# Side-chain edits in a minibinder against a CobQ/CobB/MinD/ParA domain protein

The target was a CobQ/CobB/MinD/ParA nucleotide binding domain-containing protein from a Clostridiales bacterium. The sequence used may represent a single domain of it.

Target sequence: MNQLTGDKRYLVLTGNYGSGKTELSLNLALSFAKQYKTTLVDLDIVNPYFRSGEKAEEMRAAGIRMLMPTYAMTTVDIPALPAEIQSVFEVPSDRVVFDVGGDDTGAAALGRYYPSFMARRDDTLVMFVVNCMRPLTRETDEIIDLAQRIQNRGRLKIDVLINNTNLADQTEPGMVEAGEKTVLSCAEKLGISRVFTTGKKDVLEQCRLETPTMIMKRYMAPEWMEDL

Starting minibinder, 92 residues: MKKKERKERKILRLMSRLAKKIKKGFKKKGKDELVKYASEVLDEFKSGKFNFEYLRENFFIAFNIALSALDKEDVKDIIKEFKEIKKEYKKR

In silico complex, binder last:
Amino acid sequence: MNQLTGDKRYLVLTGNYGSGKTELSLNLALSFAKQYKTTLVDLDIVNPYFRSGEKAEEMRAAGIRMLMPTYAMTTVDIPALPAEIQSVFEVPSDRVVFDVGGDDTGAAALGRYYPSFMARRDDTLVMFVVNCMRPLTRETDEIIDLAQRIQNRGRLKIDVLINNTNLADQTEPGMVEAGEKTVLSCAEKLGISRVFTTGKKDVLEQCRLETPTMIMKRYMAPEWMEDL
Amino acid sequence: MKKKERKERKILRLMSRLAKKIKKGFKKKGKDELVKYASEVLDEFKSGKFNFEYLRENFFIAFNIALSALDKEDVKDIIKEFKEIKKEYKKR
């Protein structure tokens, strides 16, 4: 974890649907909360994890300050972002994790805070999370195109690519290793010097990787959406 | 063992049917990238190459997006069908 985030206060996670960006956001926020005042900002307008509010209460019980859009079931096009979100730049927690929709549509929410991020760019880490086994991010050209659209819409350069390639309980070490090669190729073409690989402990221990690793724990419950 | 596999096949069939409805809803809203996403999920269901847990996760992603992206009336319809799927999943 420390190798990935260092001393950065503002941690921005992007990634397409099913990339694992929200799971990584949870891993970071929960780990940080053990030592640091931590805020988690949910900016994933298209695929909100915290829709019901129940998951947000679980994070608050862990000591995390939760900031999220107001969700009305009737409007996706005009999210009501609380003015309170700006406060993370004015009276910051020790760590602030932004969980951002990784498609170009989701990056628009991130772009609303561009001046604040640029004023603090040296204290900000922008991460792009990739699962090469998921739809729309299987090949280098697809991944590069999405990364460029996110950078254009969010107005921030990506600092690190995260290889989170997996096939759930079918994940084999060779898949992670192939994903690493794909993501390293993307990083070279994008001019991004840092790549990390994330995954389950038992899978990563069997991998032969060039990139540094971070073990991911599963915090996201199955999505049966009990409140429906 | 065979009882579990029959249950999972029934649930996958229901999920595939609902995913088709979700795709139509995305198309109605002109959400081209979401239509492409839903189409690839449906192709995975048809392929026979993926296990139940993987397919369920991709279905849930599409379903959760649909709750935010579709009209209220369409959302009511997909929630109704989703409750049938949830009921089948919870049977012993």

The site consisted mostly of target loops, which presented nonpolar side chains (Tyr17, Pro135, Leu136, Leu167) among polar and charged ones (Asn47, Arg51, Asp103, Arg134, Arg138). A helix near the target's C terminus contributed Trp224 and Met225.

All structures and outcomes described here came from computation, and no affinity was measured. Each mutant was made from the best design so far, termed the incumbent, and compared with it.

## Helical contacts around target Pro135 and Trp224

The double mutant E40A/Y89H, edited in binder helices 2 and 4, ranked lower than the starting design. Binder Glu40 had rested on target Pro135 and Leu136 and formed a salt bridge with Arg138, while binder Tyr89 had lain against target Trp224. The mutant could not be placed reliably on the target, so its contacts were unknown and neither edit could be singled out.

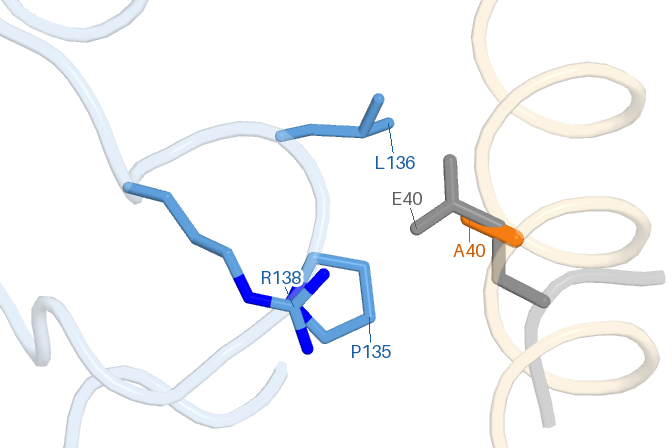
The E40A edit beside target Pro135, Leu136 and Arg138, with the old side chain in gray, the new one in orange and target residues in blue. Throughout, dashed lines are the polar contacts of just the one model drawn; the discussion ignores those that don't recur across predictions.

E40H, made alone, underperformed in silico. This mutant also lacked a dependable binding pose. Histidine replaces a flexible, charged side chain with a largely neutral ring, which may have fitted poorly against target Pro135 and Leu136 while giving up the pairing with Arg138.

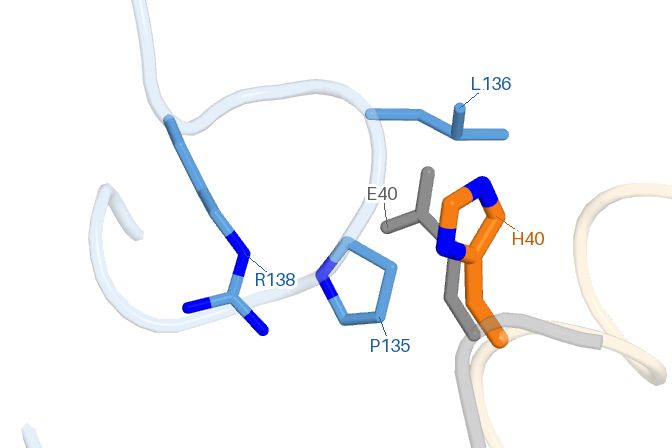
The E40H edit with target Pro135, Leu136 and Arg138.

Combining L67A in helix 3 with K86R in helix 4 left the ranking essentially unchanged. Binder Leu67 had touched target Arg51 and Met225, whereas alanine made no lasting contact. Binder residue 86 exchanged packing against target Trp224 for a hydrogen bond to the backbone of target Glu226. The edits may have been individually neutral or may have offset each other, and neither was kept.

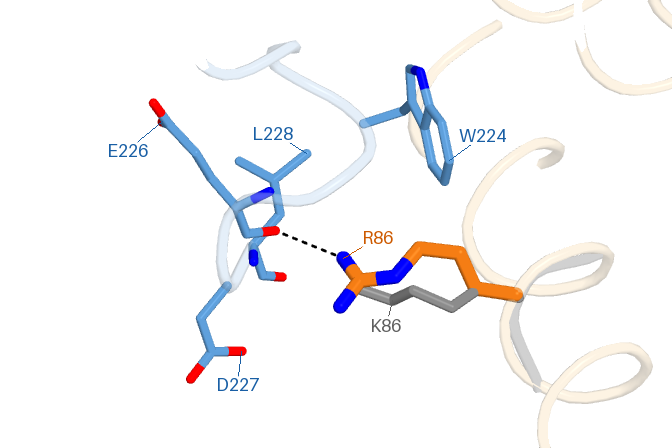
The K86R edit near target Trp224, Glu226, Asp227 and Leu228, with the old binder superposed on the new pose.

The helix 3 edit R56Y was predicted to weaken binding. Binder Arg56 had lain against target Trp224, an arrangement that generally suits arginine because its flat, charged end interacts well with aromatic rings. Tyrosine may have been a poor substitute in that role, although the mutant's placement was too uncertain to show this.

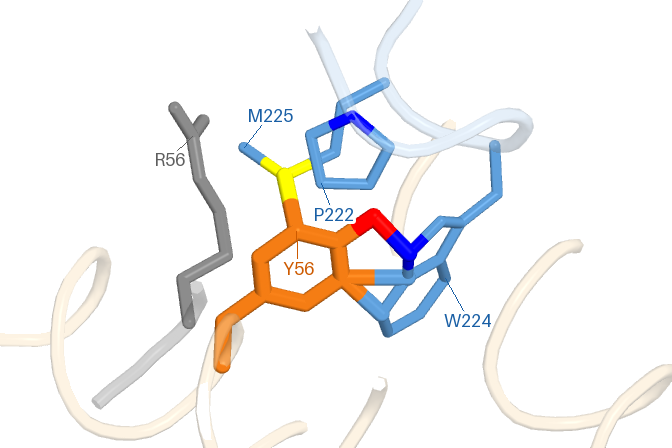
The R56Y edit with target Pro222, Trp224 and Met225.

I61V, also in helix 3, scored above the starting design and became the incumbent. Binder Ile61 had only grazed target Tyr17, Gly18, Asn47 and Arg134, but valine settled against Tyr17, Gly18 and Arg134. Elsewhere, binder Glu44 gained contact with target Pro135, binder Ser68 gained a backbone hydrogen bond to target Arg51, and binder Lys36 approached the similarly charged target Arg149. Valine keeps the branched, nonpolar character of isoleucine with one carbon fewer, which plausibly let the helix sit closer.

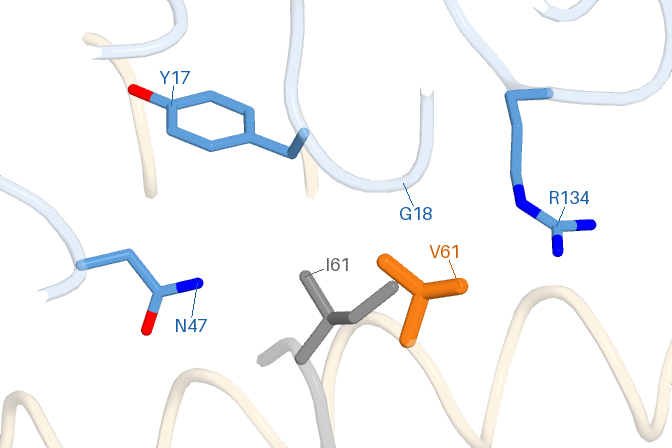
The I61V edit among target Tyr17, Gly18, Asn47 and Arg134.

## Helices 2 and 3 along the target loops bearing Asp103, Leu136 and Leu167

The charge reversal K36E in helix 2 ranked far lower than the incumbent. Binder Lys36 had packed against target Leu136 while lying near target Arg149. Although an acid might be expected to suit that arginine, glutamate scarcely reached Leu136 and the binder adopted a different pose. The packing of lysine's long hydrocarbon stem may have mattered more than the nearby repulsion.

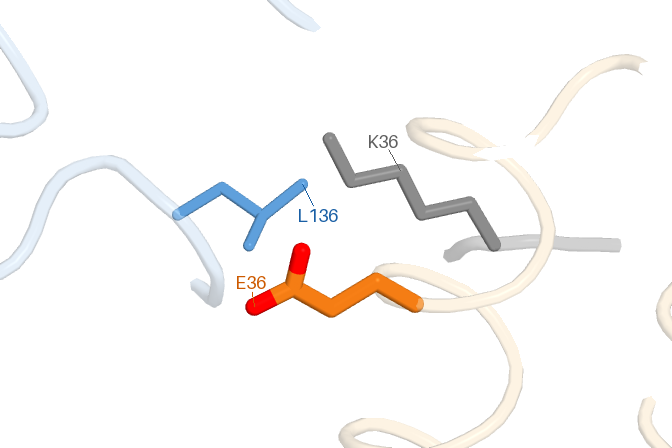
The K36E edit beside target Leu136.

Together, V41T and E44Q in helix 2 were predicted to destabilize the complex substantially. Binder residue 41 only brushed target Pro135 as either valine or threonine. Binder Gln44 kept its contact with Pro135 but traded the salt bridge to target Arg138 for a hydrogen bond to the backbone of target Met133. The pose shifted, separating binder Leu34 from target Val46 and binder Phe63 from target Trp224. Loss of the salt bridge was a plausible contributor, but the effects of the edits were not separated.

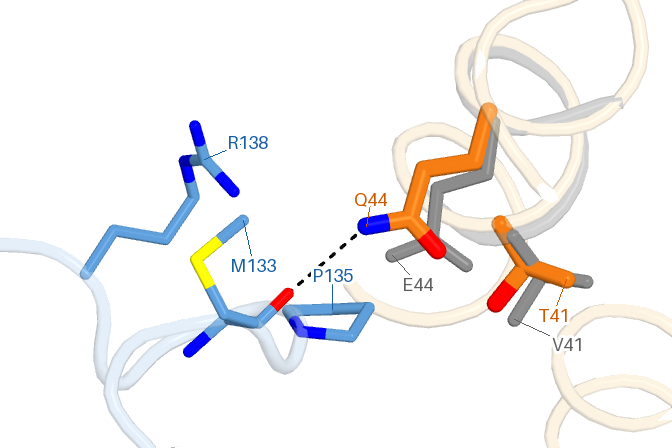
The E44Q and V41T edits near target Met133, Pro135 and Arg138, with the old binder superposed on the new pose.

The helix 3 mutant E57W scored below the incumbent. Binder Glu57 had rested against target Leu167, whereas tryptophan lay on target Ala168, and the backbone hydrogen bond between binder Ser68 and target Arg51 disappeared. Accommodating the large ring may have disturbed the seating farther along the helix.

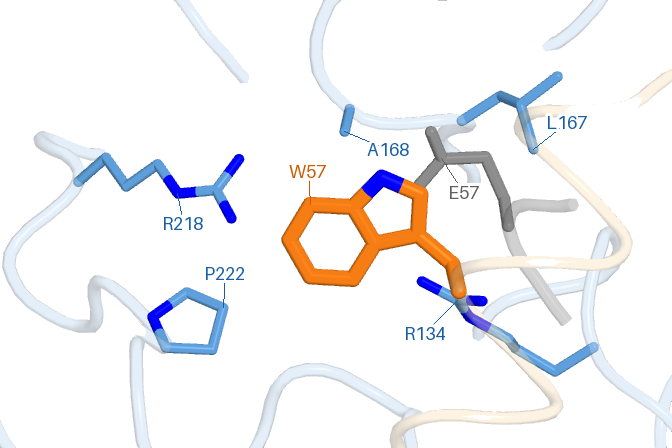
The E57W edit with target Arg134, Leu167, Ala168, Arg218 and Pro222.

With E33F in helix 2, the design underperformed in silico. Binder Glu33 had touched target Asp103 and lain near the negative charge of Asp104. Phenylalanine removed that repulsion and spread across target Asn16, Tyr17, Asp103 and Leu136. However, binder Tyr37 lost contact with target Tyr17, as did binder Glu44 with target Pro135, suggesting that the new ring gained its packing at the expense of existing interactions.

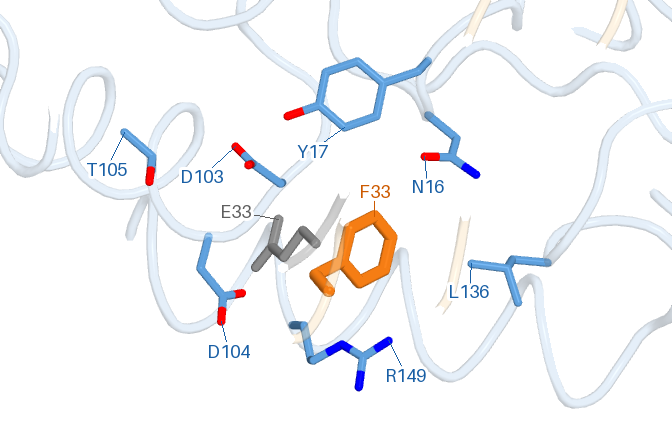
The E33F edit amid target Asn16, Tyr17, Asp103, Asp104 and Leu136.

E44V, farther along helix 2, was predicted to weaken binding. Binder Glu44 had packed against target Pro135 and paired with Arg138, and the short, uncharged valine hardly reached either. The hydrogen bond from binder Tyr54 to target Arg138 was also lost. Both replacements of Glu44 were thus consistent with a preference for an acid long enough to reach that arginine.

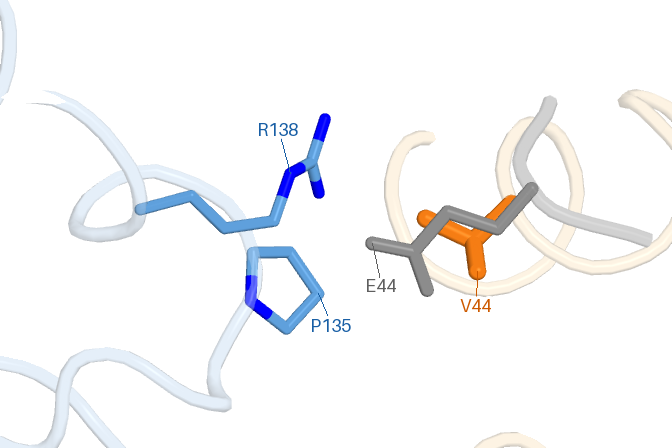
The E44V edit beside target Pro135 and Arg138.

The helix 2 pair E33D/Y37F ranked far higher than the incumbent, and both edits were carried forward with I61V. Binder Asp33 kept contact with target Asp103 and added Tyr17, despite lying near the negative charges of Asp103 and Asp104. Binder Phe37 covered target Tyr17, Pro135 and Leu136, as tyrosine had. Elsewhere, binder Phe50 met target Arg138 and binder Asn64 formed a hydrogen bond to target Trp224, while binder Tyr54 lost its hydrogen bond to Arg138 and binder Phe82 left target Leu228. A shorter acid and a ring without a hydroxyl may have fitted more snugly around target Tyr17, but neither edit could be credited alone.

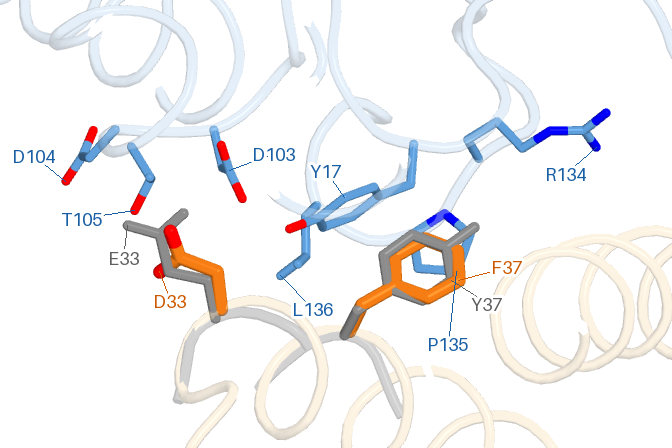
The E33D and Y37F edits with target Tyr17, Asp103, Asp104, Pro135 and Leu136.

E57R in helix 3 scored far below the new incumbent. Arginine retained contact with target Leu167, extended to Ala168 and formed a salt bridge with Asp169, and binder Lys86 gained contact with target Leu228. Against this, binder Asp33 parted from target Tyr17, binder Phe60 left Leu228, and binder Asn64 lost its hydrogen bond to target Trp224. The local charge pairing apparently did not repay the disruption elsewhere.

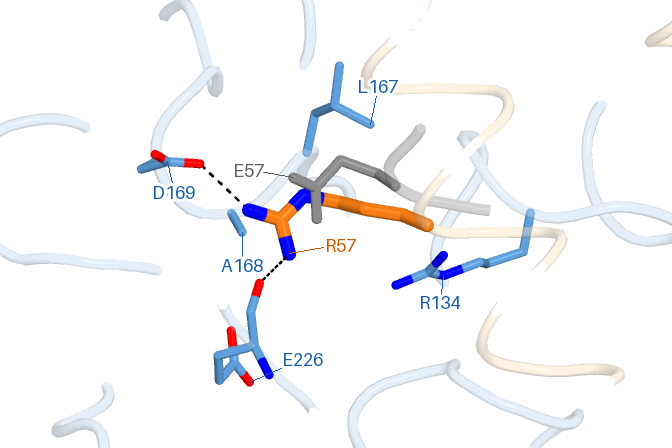
The E57R edit near target Arg134, Leu167, Ala168, Asp169 and Glu226.

E40A, now made alone in helix 2, outperformed the incumbent in silico and was retained. In this background binder Glu40 lay on target Pro135 and Leu136 without its original salt bridge to Arg138. Alanine preserved that packing, although a salt bridge between binder Lys29 and target Asp77 was lost. A methyl group probably suited this nonpolar patch better than an unpaired charge. The earlier mutant containing E40A had also carried Y89H and had removed a glutamate that was still paired, and either difference could explain the opposite outcome.

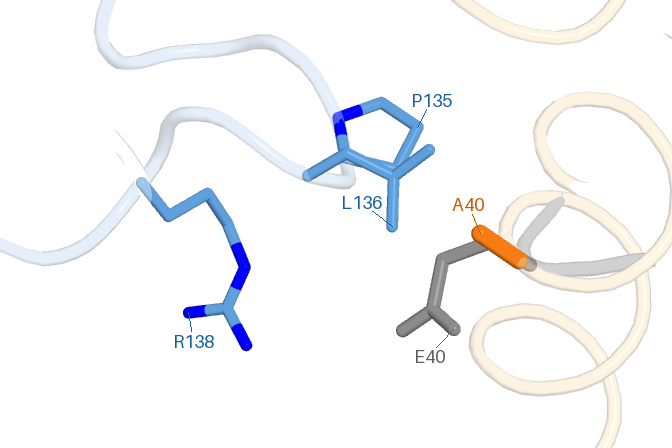
The E40A edit against target Pro135, Leu136 and Arg138.

The helix 3 edit E57Y was predicted to destabilize the complex. Tyrosine added target Ala168 and Met225 to the existing Leu167 contact, and binder Arg56 gained hydrogen bonds to the backbones of target Met225 and Leu228. Meanwhile, binder Asn64 disengaged from target Trp224 and binder Lys90 lost its packing on target Asp227. As with tryptophan and arginine, a larger residue at position 57 reached Ala168 and appeared to unsettle hydrogen bonding farther along helix 3.

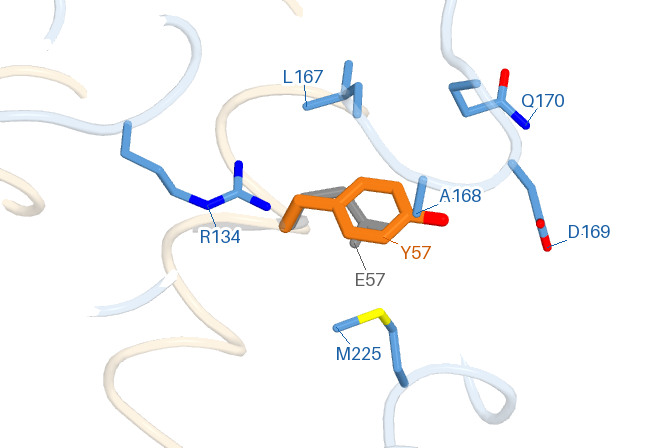
The E57Y edit with target Arg134, Leu167, Ala168, Gln170 and Met225.

## The binder's periphery and polar contacts of helix 3

A mutant carrying K46E in helix 2 and E73K in helix 4 scored about level with the incumbent and was not adopted. Neither binder position engaged the target consistently before or after the charge reversals, which probably explained the indifference. Binder Ile65 lost contact with target Asn47 at no evident cost.

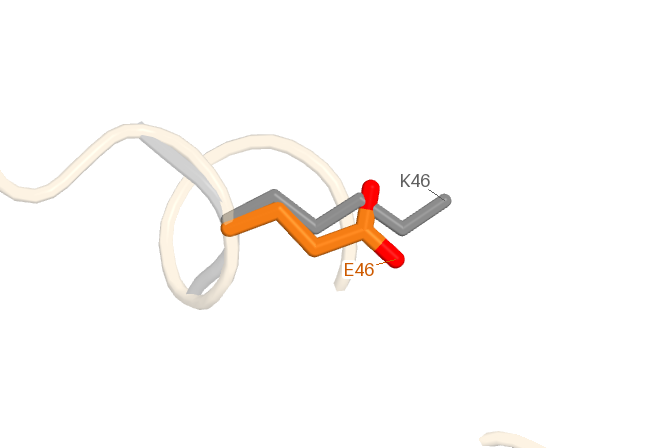
The K46E edit, with no target residue near enough to be drawn.

K2S in the N-terminal loop, paired with E57N in helix 3, made no appreciable difference to the ranking, and the incumbent stood. Binder residue 2 had no persistent target partner in either form. Binder Asn57 kept the contact with target Leu167 and added a hydrogen bond to target Arg134. This suggested that modest size mattered more than negative charge at position 57.

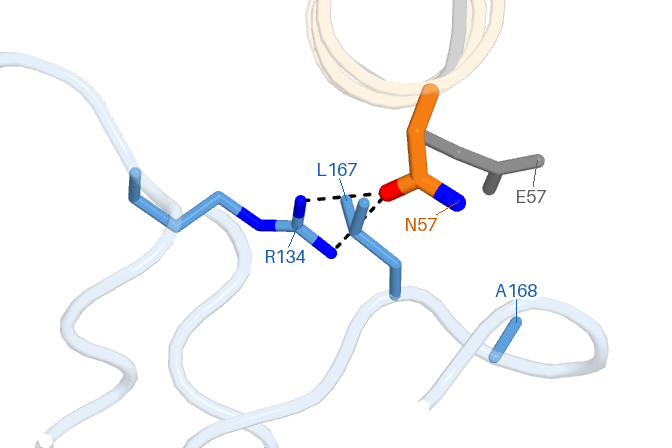
The E57N edit beside target Arg134, Leu167 and Ala168.

K31M, in the loop before helix 2, was predicted to leave binding about the same and was not kept. Binder Lys31 had only skimmed target Val76 and Asp77, and methionine made similarly marginal contact with target Val46. Binder Glu57 came near the like charge of target Asp169, and binder Lys90 lost its salt bridge to target Asp227, with no clear net effect.

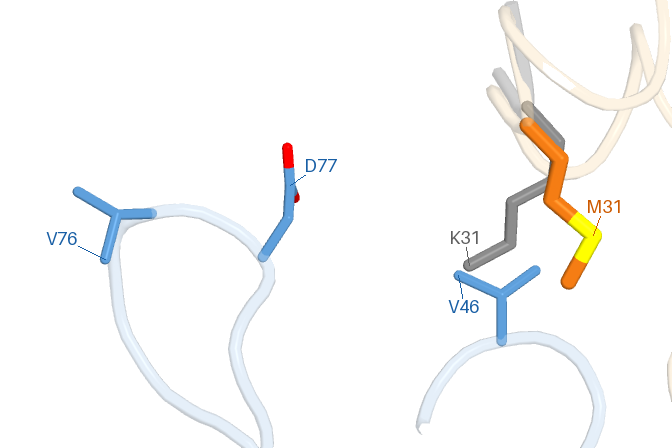
The K31M edit near target Val46, Val76 and Asp77.

The helix 3 pair N64Q/S68N ranked alongside the incumbent and did not replace it. Binder Gln64 kept the hydrogen bond to target Trp224, though not the packing. Binder Asn68 preserved the hydrogen bond to target Asn47 and the backbone hydrogen bond to Arg51, and also touched target Pro48. Binder Asp33 lost its hydrogen bond to the backbone of target Asp104. The larger polar residues were probably tolerated because they kept the same hydrogen-bonding partners.

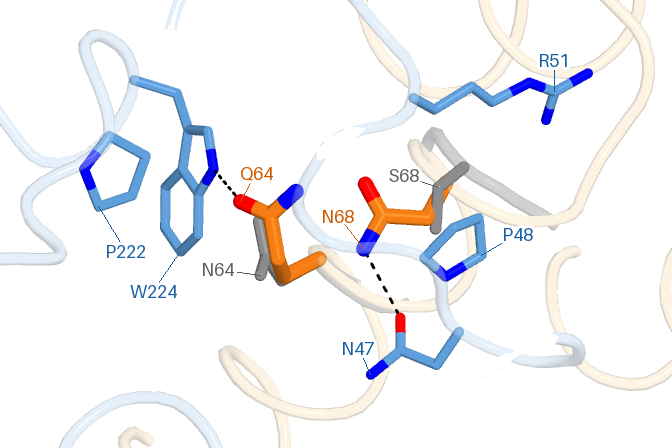
The S68N and N64Q edits with target Asn47, Pro48, Arg51, Pro222 and Trp224.

## The interface as a whole

The best design carried E33D, Y37F, E40A and I61V. It ranked far higher than the starting design, and its interface was predicted with confidence.

Final sequence: MKKKERKERKILRLMSRLAKKIKKGFKKKGKDDLVKFASAVLDEFKSGKFNFEYLRENFFVAFNIALSALDKEDVKDIIKEFKEIKKEYKKR

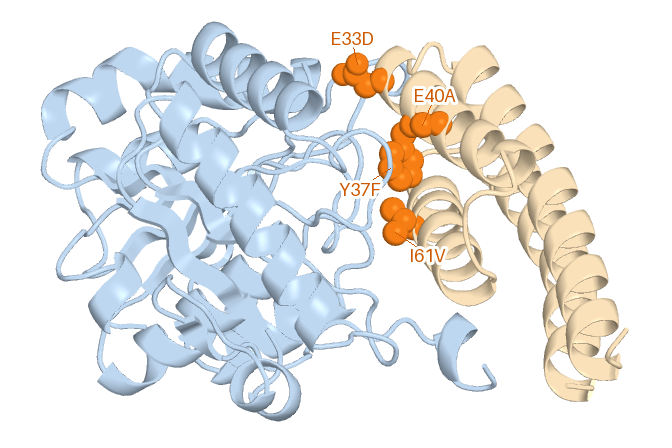
The whole final complex, with the target in pale blue, the binder in pale orange and side chains that differ from the start as orange spheres.

The predictions favored close nonpolar packing over target Tyr17, Gly18, Pro135 and Leu136, supplied by valine at binder position 61, phenylalanine at 37 and, once the salt bridge there had gone, alanine at 40. Aspartate at binder position 33 was favored jointly with Phe37. The results also supported keeping binder Lys36 against target Leu136 and an acid at binder position 44 opposite target Arg138.

In the final model, binder Phe60, Phe63, Leu67 and Phe82 surrounded target Trp224, although their individual contributions were not isolated. Polar residues at binder positions 64 and 68 provided hydrogen bonds to target Trp224 and Asn47, respectively, and position 57 accepted glutamate or asparagine against target Leu167.

The predictions disfavored large side chains at binder position 57, phenylalanine at 33, glutamate at 36, histidine at 40, valine at 44 and tyrosine at 56. Every retained edit made a side chain smaller while preserving or extending its packing, whereas the bulky replacements at 33 and 57 gained local contacts, lost others across the interface and ranked lower.